Mutational analysis of a minibinder against Bacteroides caccae serine acetyltransferase

The surface of Bacteroides caccae serine acetyltransferase covered by the binder consisted of short strands and adjoining loops, with hydrophobic side chains and glycines lying among lysines and other polar residues. The binder, a helical protein of 75 residues, met it with its second and third helices. All structures and outcomes described here were predictions, unsupported by any measurement of affinity.

Target sequence: MKLNIDIPLNVCGYGLRIRHLSGGGGILLNARKIGNYCSFNSGVLLGNKDDNSKKPILGERVSFGPSAKAFGDIVIEDDVFVAPGAIVTKSVSKSQIVGGIPAKLLKNK

Starting binder sequence: SLSAEEVIEEGEELVKENAGNLSEEHLEIAEIVIDFFKSNVSEDMSEEELEYLLSEIMDTLGRVFEQSKAEKAAQ

Computed backbone of the complex, before any changes:
């Protein structure tokens, strides 16, 4: 299976890192904005809710573990880590580690 | 060949079949996932792109169902 990576260049800051894709699945980053130094593993999906105007906004140094996903018009603030497999549907405050379905606070960094 | 409309209908039916077993919170997430799929599938997608998106959506729905079941069992 060929990996698919769809990254909108006009909304992503510099220092983007795509981590190990050996787990299969592609990466789709349909976001309104992605800050600098963000990191995404395989299977990550950032997507709209309802219509295409409702897309995530990511701050700086946000990291998504394998298969983690975020949907809707939400803000994921700086230095957040989204644990593997988590599904984020609500905004996340800076420097938090969130996980689960729906994603909830696991701990502060 | 796989049509986007047929896949959307299958996803919607799967959510409907599981709705009675989902918490309200997880049903809402399942509906968000379906709405994302509907918004992002188009006639212009290659078969490979459609298969990838479908695979991710169905896997995501499965995880939502499993999580809801696990939480009910823990309560």
């Amino acid at each position: 299976m060929k990996l698919n990576i769809d990254i909108p260049l006009n909304v992503c800051g510099y220092g983007l890192r795509i981590r190990h894709l050996s787990g299969g699945g592609g990466i789709l980053l349909n976001a309104r904005k992605i800050g600098n130094y963000c990191s995404f593993n395989s299977g990550v999906l950032l997507g709209n809710k309802d219509d295409n105007s409702k897309k995530p906004i990511l701050g700086e140094r946000v990291s998504f573990g394998p298969s983690a996903k975020a949907f809707g018009d939400i803000v994921i603030e700086d230095d957040v880590f989204v644990a593997p497999g988590a599904i984020v549907t609500k905004s996340v405050s800076k420097s938090q580690i969130v996980g689960g379905i729906p994603a909830k606070l696991l701990k502060n960094k | 060949s796989l049509s986007a409309e047929e896949v959307i209908e299958e996803g919607e039916e799967l959510v409907k079949e599981n709705a009675g077993n989902l918490s309200e919170e997880h049903l809402e997430i399942a509906e968000i996932v379906i709405d994302f799929f509907k918004s992002n599938v188009s006639e212009d997608m290659s078969e490979e792109e459609l298969e990838y998106l479908l695979s991710e959506i169905m896997d995501t729905l499965g995880r939502v169902f499993e999580q809801s079941k696990a939480e009910k069992a823990a309560q």

On the binder's second helix, Phe36 rested against target Leu28, Leu45, Gly47 and Phe71, while Ile29 covered target Ile87, Ile101 and Pro102. On the third, Tyr52 hydrogen-bonded to the backbone of target Gly26, and Glu56 formed a salt bridge with target Lys69. Every mutation below was made in the binder.

(1) Engineered into the starting design, Asp35Asn tightened predicted binding. The aspartate, on the second helix, had sat close to target Asp50, whereas the asparagine only grazed target Lys49 and Asp50. Relief of charge repulsion probably outweighed losses elsewhere, including the salt bridge from binder Glu25 to target Lys104. The mutation was carried forward.

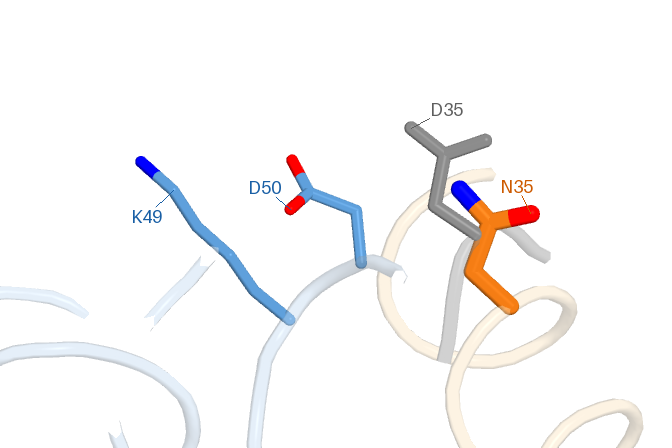
Asp35Asn beside target Lys49 and Asp50, with the old side chain gray, the new one orange and target residues blue. The close-ups each come from a single predicted structure, whose polar contacts are dashed; the text goes by what most predictions agree on, which may be fewer bonds.

(2) For Ile29Phe/Thr60Tyr, the prediction was, in short, far worse. Ile29 had fitted against target Ile87, Ile101 and Pro102, and Thr60, on the third helix, against target Lys69. The mutant could not be placed reliably on the target, perhaps because one or both aromatic rings were too bulky, and it was discarded.

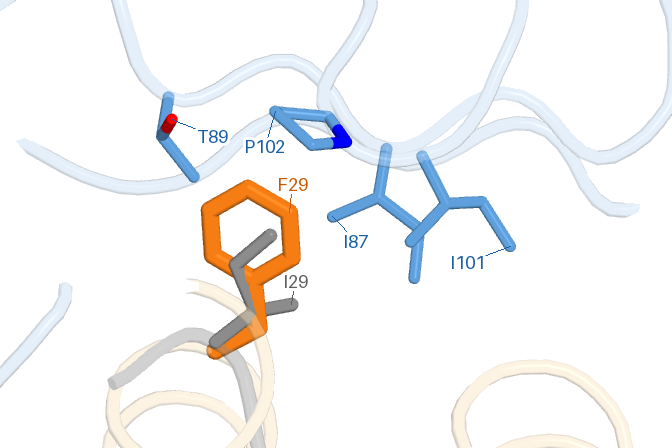
Ile29Phe, laid onto the earlier design's pose, with target Ile87, Thr89, Ile101 and Pro102.

(3) With Glu25Leu/Asn40Val/Tyr52Thr/Val64Phe included, the binder was expected to fall far short of the best design so far. The original residues had touched target Pro102, Leu28, the Gly25–Gly26 loop and Ile101, respectively. With changes spread across both helices and no dependable model of the complex, blame could not be assigned, and none was kept.

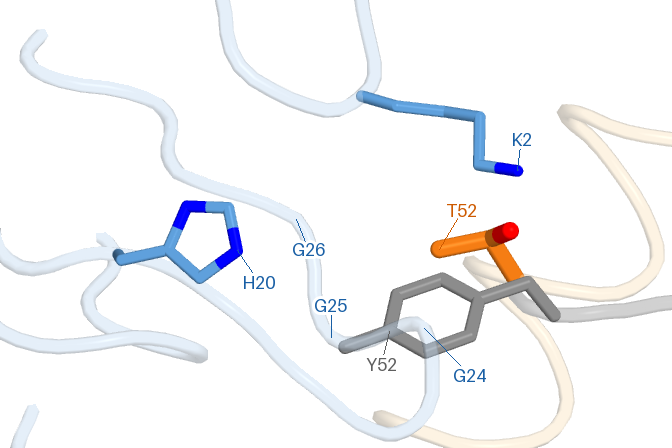
Tyr52Thr near target His20, Gly24, Gly25 and Gly26.

(4) Introduced into the best design so far, Glu25Arg loosened modelled binding and was dropped. Both side chains lay against target Pro102, so the contacts did not explain the result. A positive charge on this part of the second helix may have been unwelcome near target Lys104.

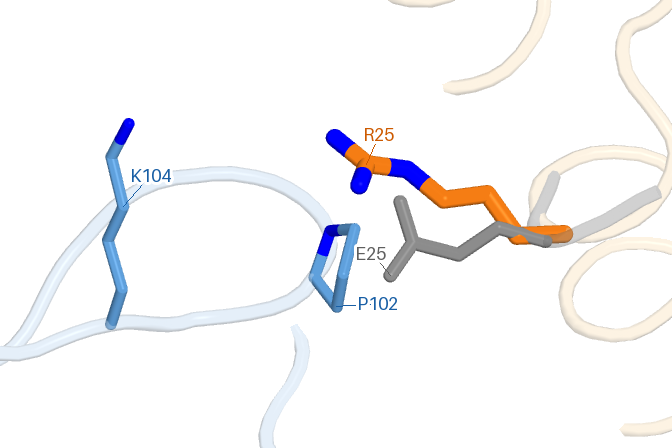
Glu25Arg with target Pro102 and Lys104.

(5) The computed verdict on Phe36Ile/Glu71Arg was much worse. Phe36 had occupied a patch formed by target Leu28, Leu45, Leu46, Gly47 and Phe71, while binder Glu71, late in the third helix, hardly reached target Ile101. No credible binding arrangement emerged for this rejected mutant. Loss of the broad aromatic ring seemed the likelier cause, although it was not tested alone.

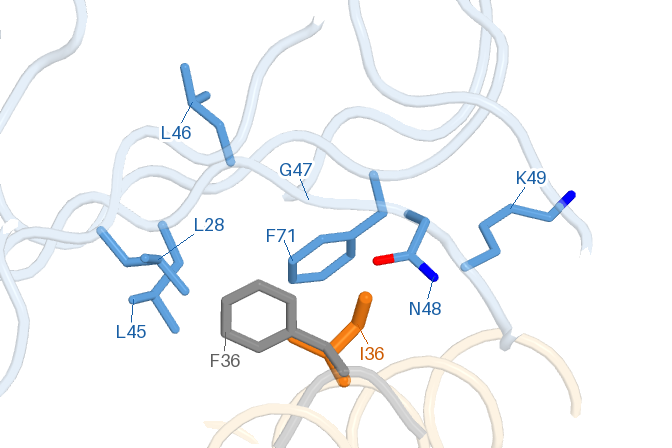
Phe36Ile among target Leu28, Leu45, Gly47 and Phe71.

(6) A binder carrying Glu25Phe/Asn40Asp/Glu56Ala/Thr60Val was predicted to underperform the best design so far by a wide margin. Glu25 and Asn40 had met target Pro102 and Leu28, respectively, and both Glu56 and Thr60 had engaged target Lys69. Alanine could not preserve the salt bridge, but the mutant's placement was too uncertain to establish a cause. It was set aside.

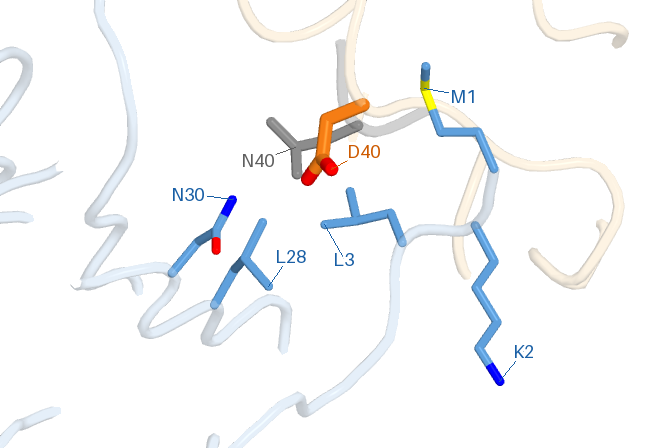
Asn40Asp, superimposed on the earlier design's pose, near target Leu28 and Asn30.

(7) Built into the best design so far, Phe36Ile/Val64Asn greatly weakened predicted binding and was not retained. The ring over target Leu45 and Phe71 was again removed, and a polar amide replaced the third-helix valine that had touched target Ile101. No trustworthy complex resulted. Failure with a different partner strengthened the suspicion that isoleucine could not stand in for Phe36.

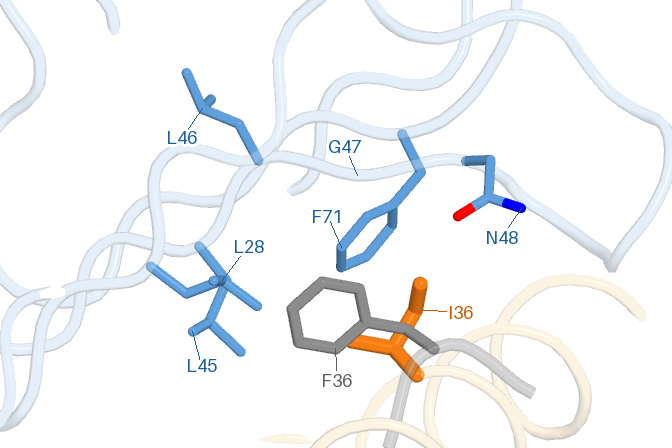
Phe36Ile with target Leu28, Leu45, Leu46 and Phe71.

(8) Ile32Glu/Val41Ala/Glu56Tyr/Glu71Gln could be summed up as far worse in prediction. Glu32, on the second helix, gained a salt bridge to target Lys49 but gave up the isoleucine's contact with target Phe71. Tyr56 traded the bridge to target Lys69 for contact with target Leu45 and a hydrogen bond to the Gly26 backbone. Neither Ala41 nor Gln71 steadily touched the target, and binder Ile29 shifted from target Ile87 and Ile101 to Thr89. The new interactions apparently did not repay those lost, and the mutant was discarded.

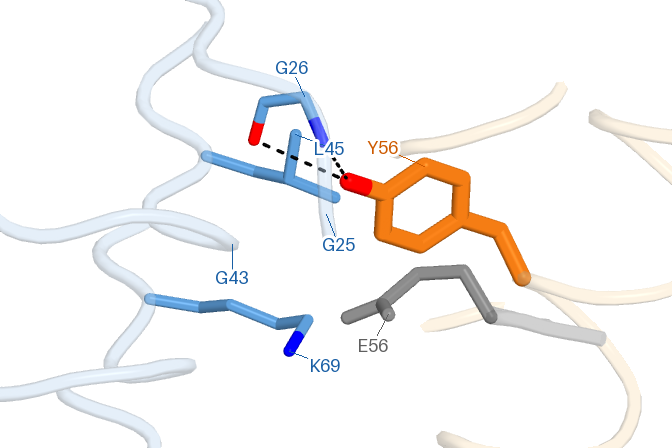
Glu56Tyr with target Gly26, Leu45 and Lys69.

(9) As long as Arg63His was present, the binder was expected to trail the best design so far. The third-helix arginine had lain near the like charge of target Lys69, and the histidine merely brushed target Ile101. Removing that apparent repulsion might have been helpful, so the contacts left the decline unexplained. Arg63 stayed.

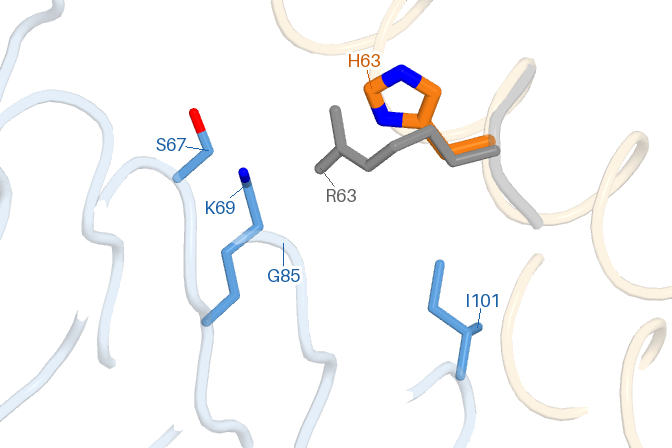
Arg63His with target Ser67, Lys69, Gly85 and Ile101.

(10) Added to the best design so far, Leu50Lys/Tyr52Arg strengthened computed binding. Position 50, on the third helix, made no lasting target contact before or after. Arg52 gave up the tyrosine's hydrogen bond and only skimmed target Asn4 and Gly24–Gly26. Meanwhile, binder Glu56 settled against target Gly43 and Lys69, and binder Thr60 hydrogen-bonded to that lysine, though binder Phe37 left target Leu45. Better seating of the helix may have accounted for the gain, and both mutations were carried forward.

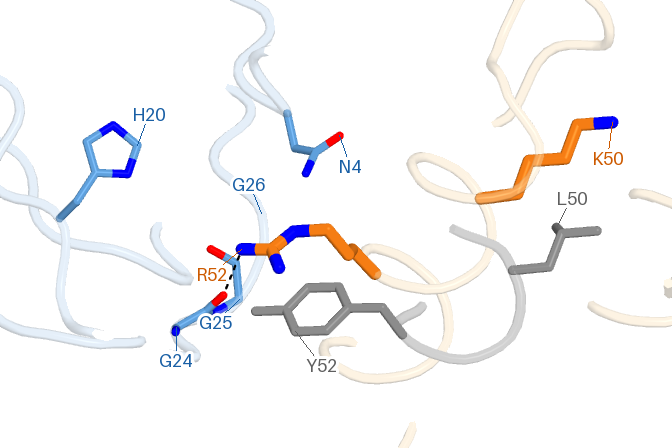
Tyr52Arg and Leu50Lys with target Asn4, Gly24, Gly25 and Gly26.

(11) In a word, the prediction for Glu56Met was worse. Methionine kept the contact with target Leu45 but lost those with target Gly43 and Lys69, including the salt bridge. The hydrogen bond from binder Thr60 to that lysine also disappeared. In this background, a hydrophobic side chain seemed a poor exchange for the polar network, and Glu56 remained.

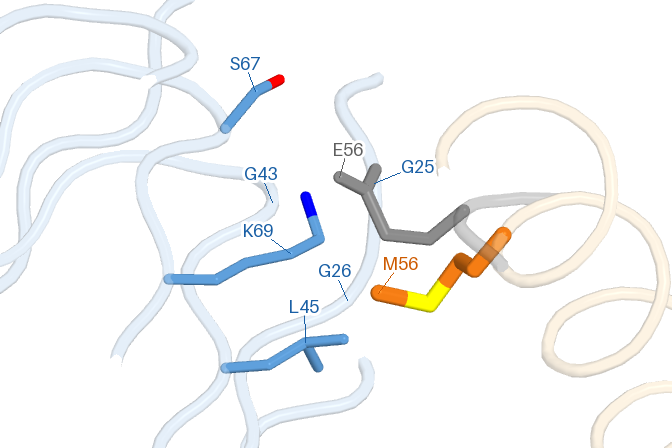
Glu56Met with target Gly43, Leu45 and Lys69.

(12) With Ile29Phe/Glu56Met in place, the binder was predicted to lag far behind the best design so far. It found no convincing position on the target and was abandoned. Because Glu56Met alone had cost less, Ile29Phe probably added to the damage, consistent with limited room beside target Ile87, Ile101 and Pro102.

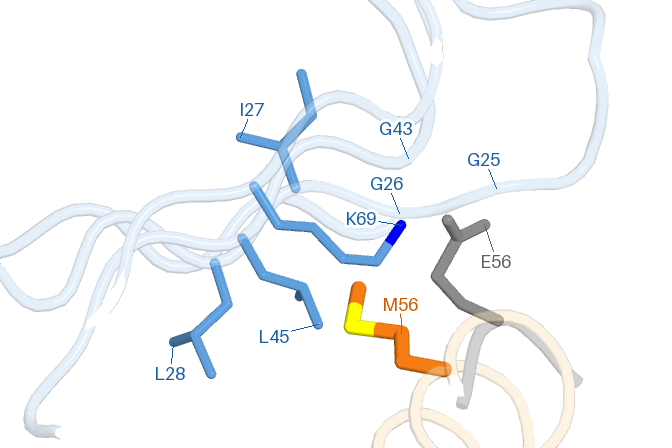
Glu56Met near target Gly26, Leu28, Leu45 and Lys69.

(13) Engineered into the best design so far, Phe36Leu/Arg52Tyr sharply loosened predicted binding, left the binding mode unresolved and was rejected. Arg52 had scarcely met the target, and tyrosine had been tolerated there earlier, so suspicion fell on Phe36Leu. Although hydrophobic, leucine presumably could not cover target Leu45, Gly47 and Phe71 as the flat ring had.

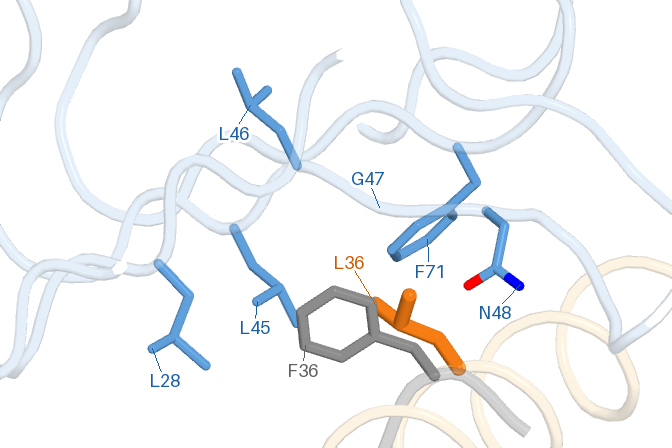
Phe36Leu among target Leu28, Leu45, Gly47 and Phe71.

(14) The one-word verdict on the modelled binding of Asn40Glu/Arg52Thr/Leu53Met/Glu56Met was better. Glu40 kept the contact with target Leu28, adding a salt bridge to target Arg17 and a hydrogen bond to target Asn30. On the third helix, Thr52 nestled against target Leu21 and hydrogen-bonded to its backbone. Met53 reached target Leu21 and Leu28 where leucine had touched target Leu45, and Met56 lay across target Gly26, Gly43 and Leu45, forgoing the Lys69 salt bridge. Since Glu56Met had been unfavorable alone, its companions presumably offset or altered its effect. All four were carried forward, with no individual credit assignable.

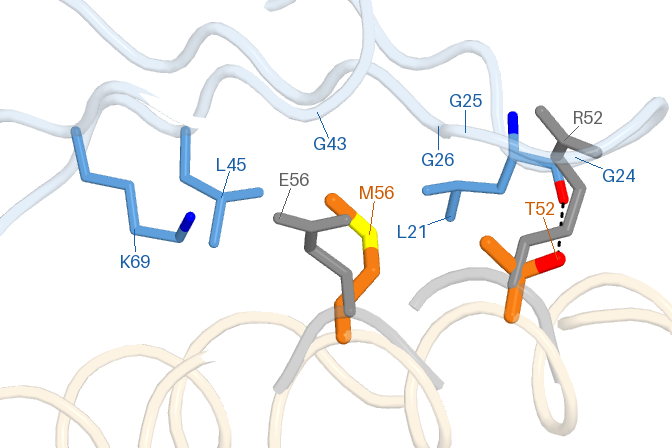
Glu56Met and Arg52Thr with target Leu21, Gly26, Gly43, Leu45 and Lys69.

(15) Carrying Thr52Arg/Met56Glu/Arg63Ala/Gln67Ala, the binder was expected to bind much more weakly than the best design so far. Arg52 lost the threonine's hold on target Leu21, and Glu56 only grazed target Gly25, Gly26 and Leu45 without recovering its salt bridge. The alanines, further along the third helix, retained their predecessors' contact with target Ile101, faint at position 63. The reversions at 52 and 56 were thus the likelier culprits, and nothing was kept.

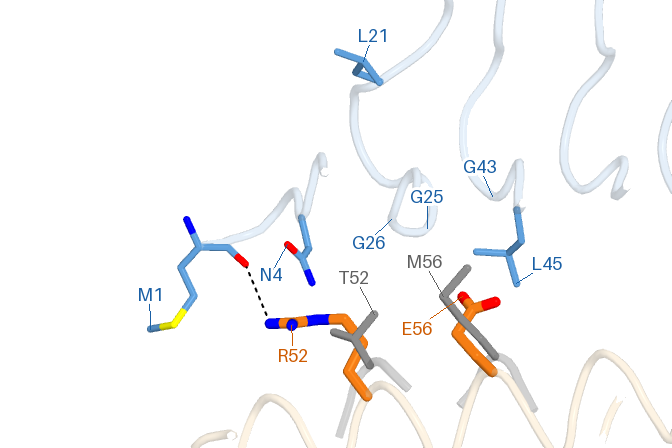
Met56Glu and Thr52Arg with target Asn4, Leu21, Gly26 and Leu45.

(16) Introduced into the best design so far, Glu40Thr/Val64Ile weakened computed binding and was dropped. The short, neutral threonine lost the interactions with target Arg17, Leu28 and Asn30, and barely reached target Asn48. Ile64 met target Ile87 and Ile101 more fully than valine had, but this apparently did not compensate.

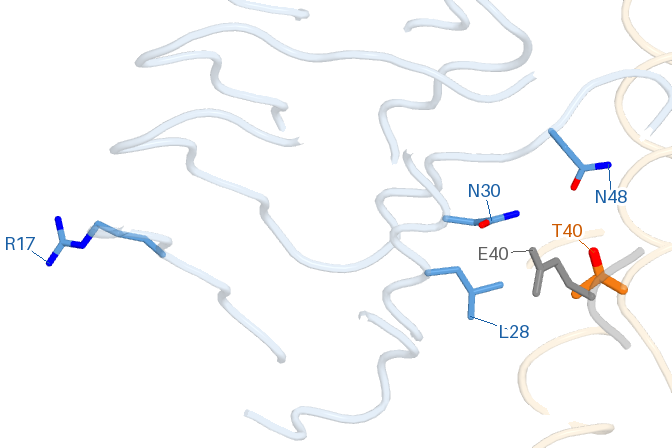
Glu40Thr with target Arg17, Leu28, Asn30 and Asn48.

(17) For Glu25Asp/Glu48Phe/Met56Trp/Gln67Asn, the prediction came down to far worse. The shorter Asp25 lost the salt bridge to target Lys104, which Glu25 had by then regained, and Phe48 could not keep the glutamate's hydrogen bond to the target Gly23 backbone. Asn67 still touched target Ile101. Trp56 spread onto target Leu21, Ile27 and Leu28, while binder Met45 and Met53 lost target Leu21 and Leu28, respectively, suggesting that the indole crowded its neighbors. The mutant was discarded.

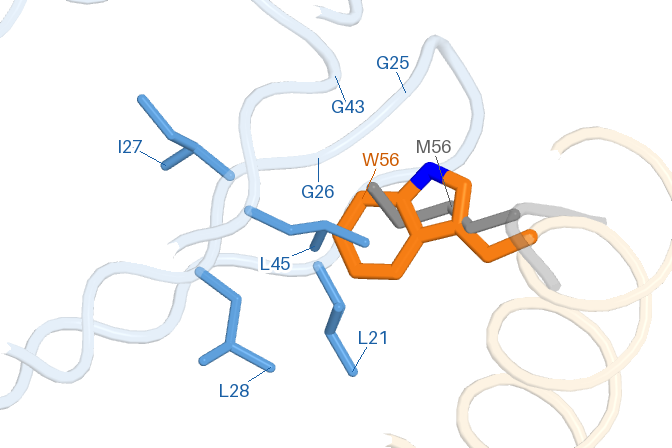
Met56Trp with target Leu21, Gly26, Ile27, Leu28, Gly43 and Leu45.

The best design overall was mutant 14, which was predicted to bind far better than the starting design and differed from it by Asp35Asn/Asn40Glu/Leu50Lys/Tyr52Thr/Leu53Met/Glu56Met.

Final binder sequence: SLSAEEVIEEGEELVKENAGNLSEEHLEIAEIVINFFKSEVSEDMSEEEKETMLSMIMDTLGRVFEQSKAEKAAQ

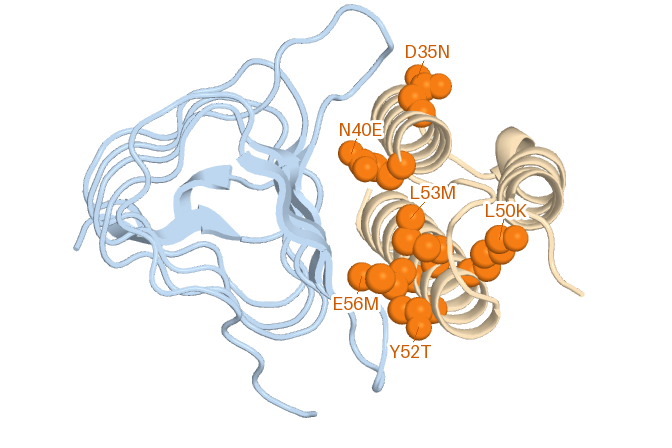
The final complex, with the target pale blue, the binder pale orange and side chains that differ from the start as orange spheres.

On the binder's second helix, the predictions favored an aromatic Phe36 over target Leu28, Leu45 and Phe71, together with aliphatic Ile29 against target Ile87 and Ile101, and Ile32 against target Phe71. Around these they favored neutral Asn35 beside target Asp50, and glutamates at 25 and 40 long enough to reach target Lys104 and Arg17. On the third helix, they favored a small hydrogen-bonding Thr52 and flexible methionines at 53 and 56, spanning target Leu21 to Leu45, although this set was supported only as a group with Glu40. Best avoided were arginine at 25, histidine at 63, and methionine at 56 without its companions. Evidence from combined mutations also argued against aliphatic replacements for Phe36, bulky rings at 29 or 56, and new charged contacts bought at the expense of hydrophobic ones.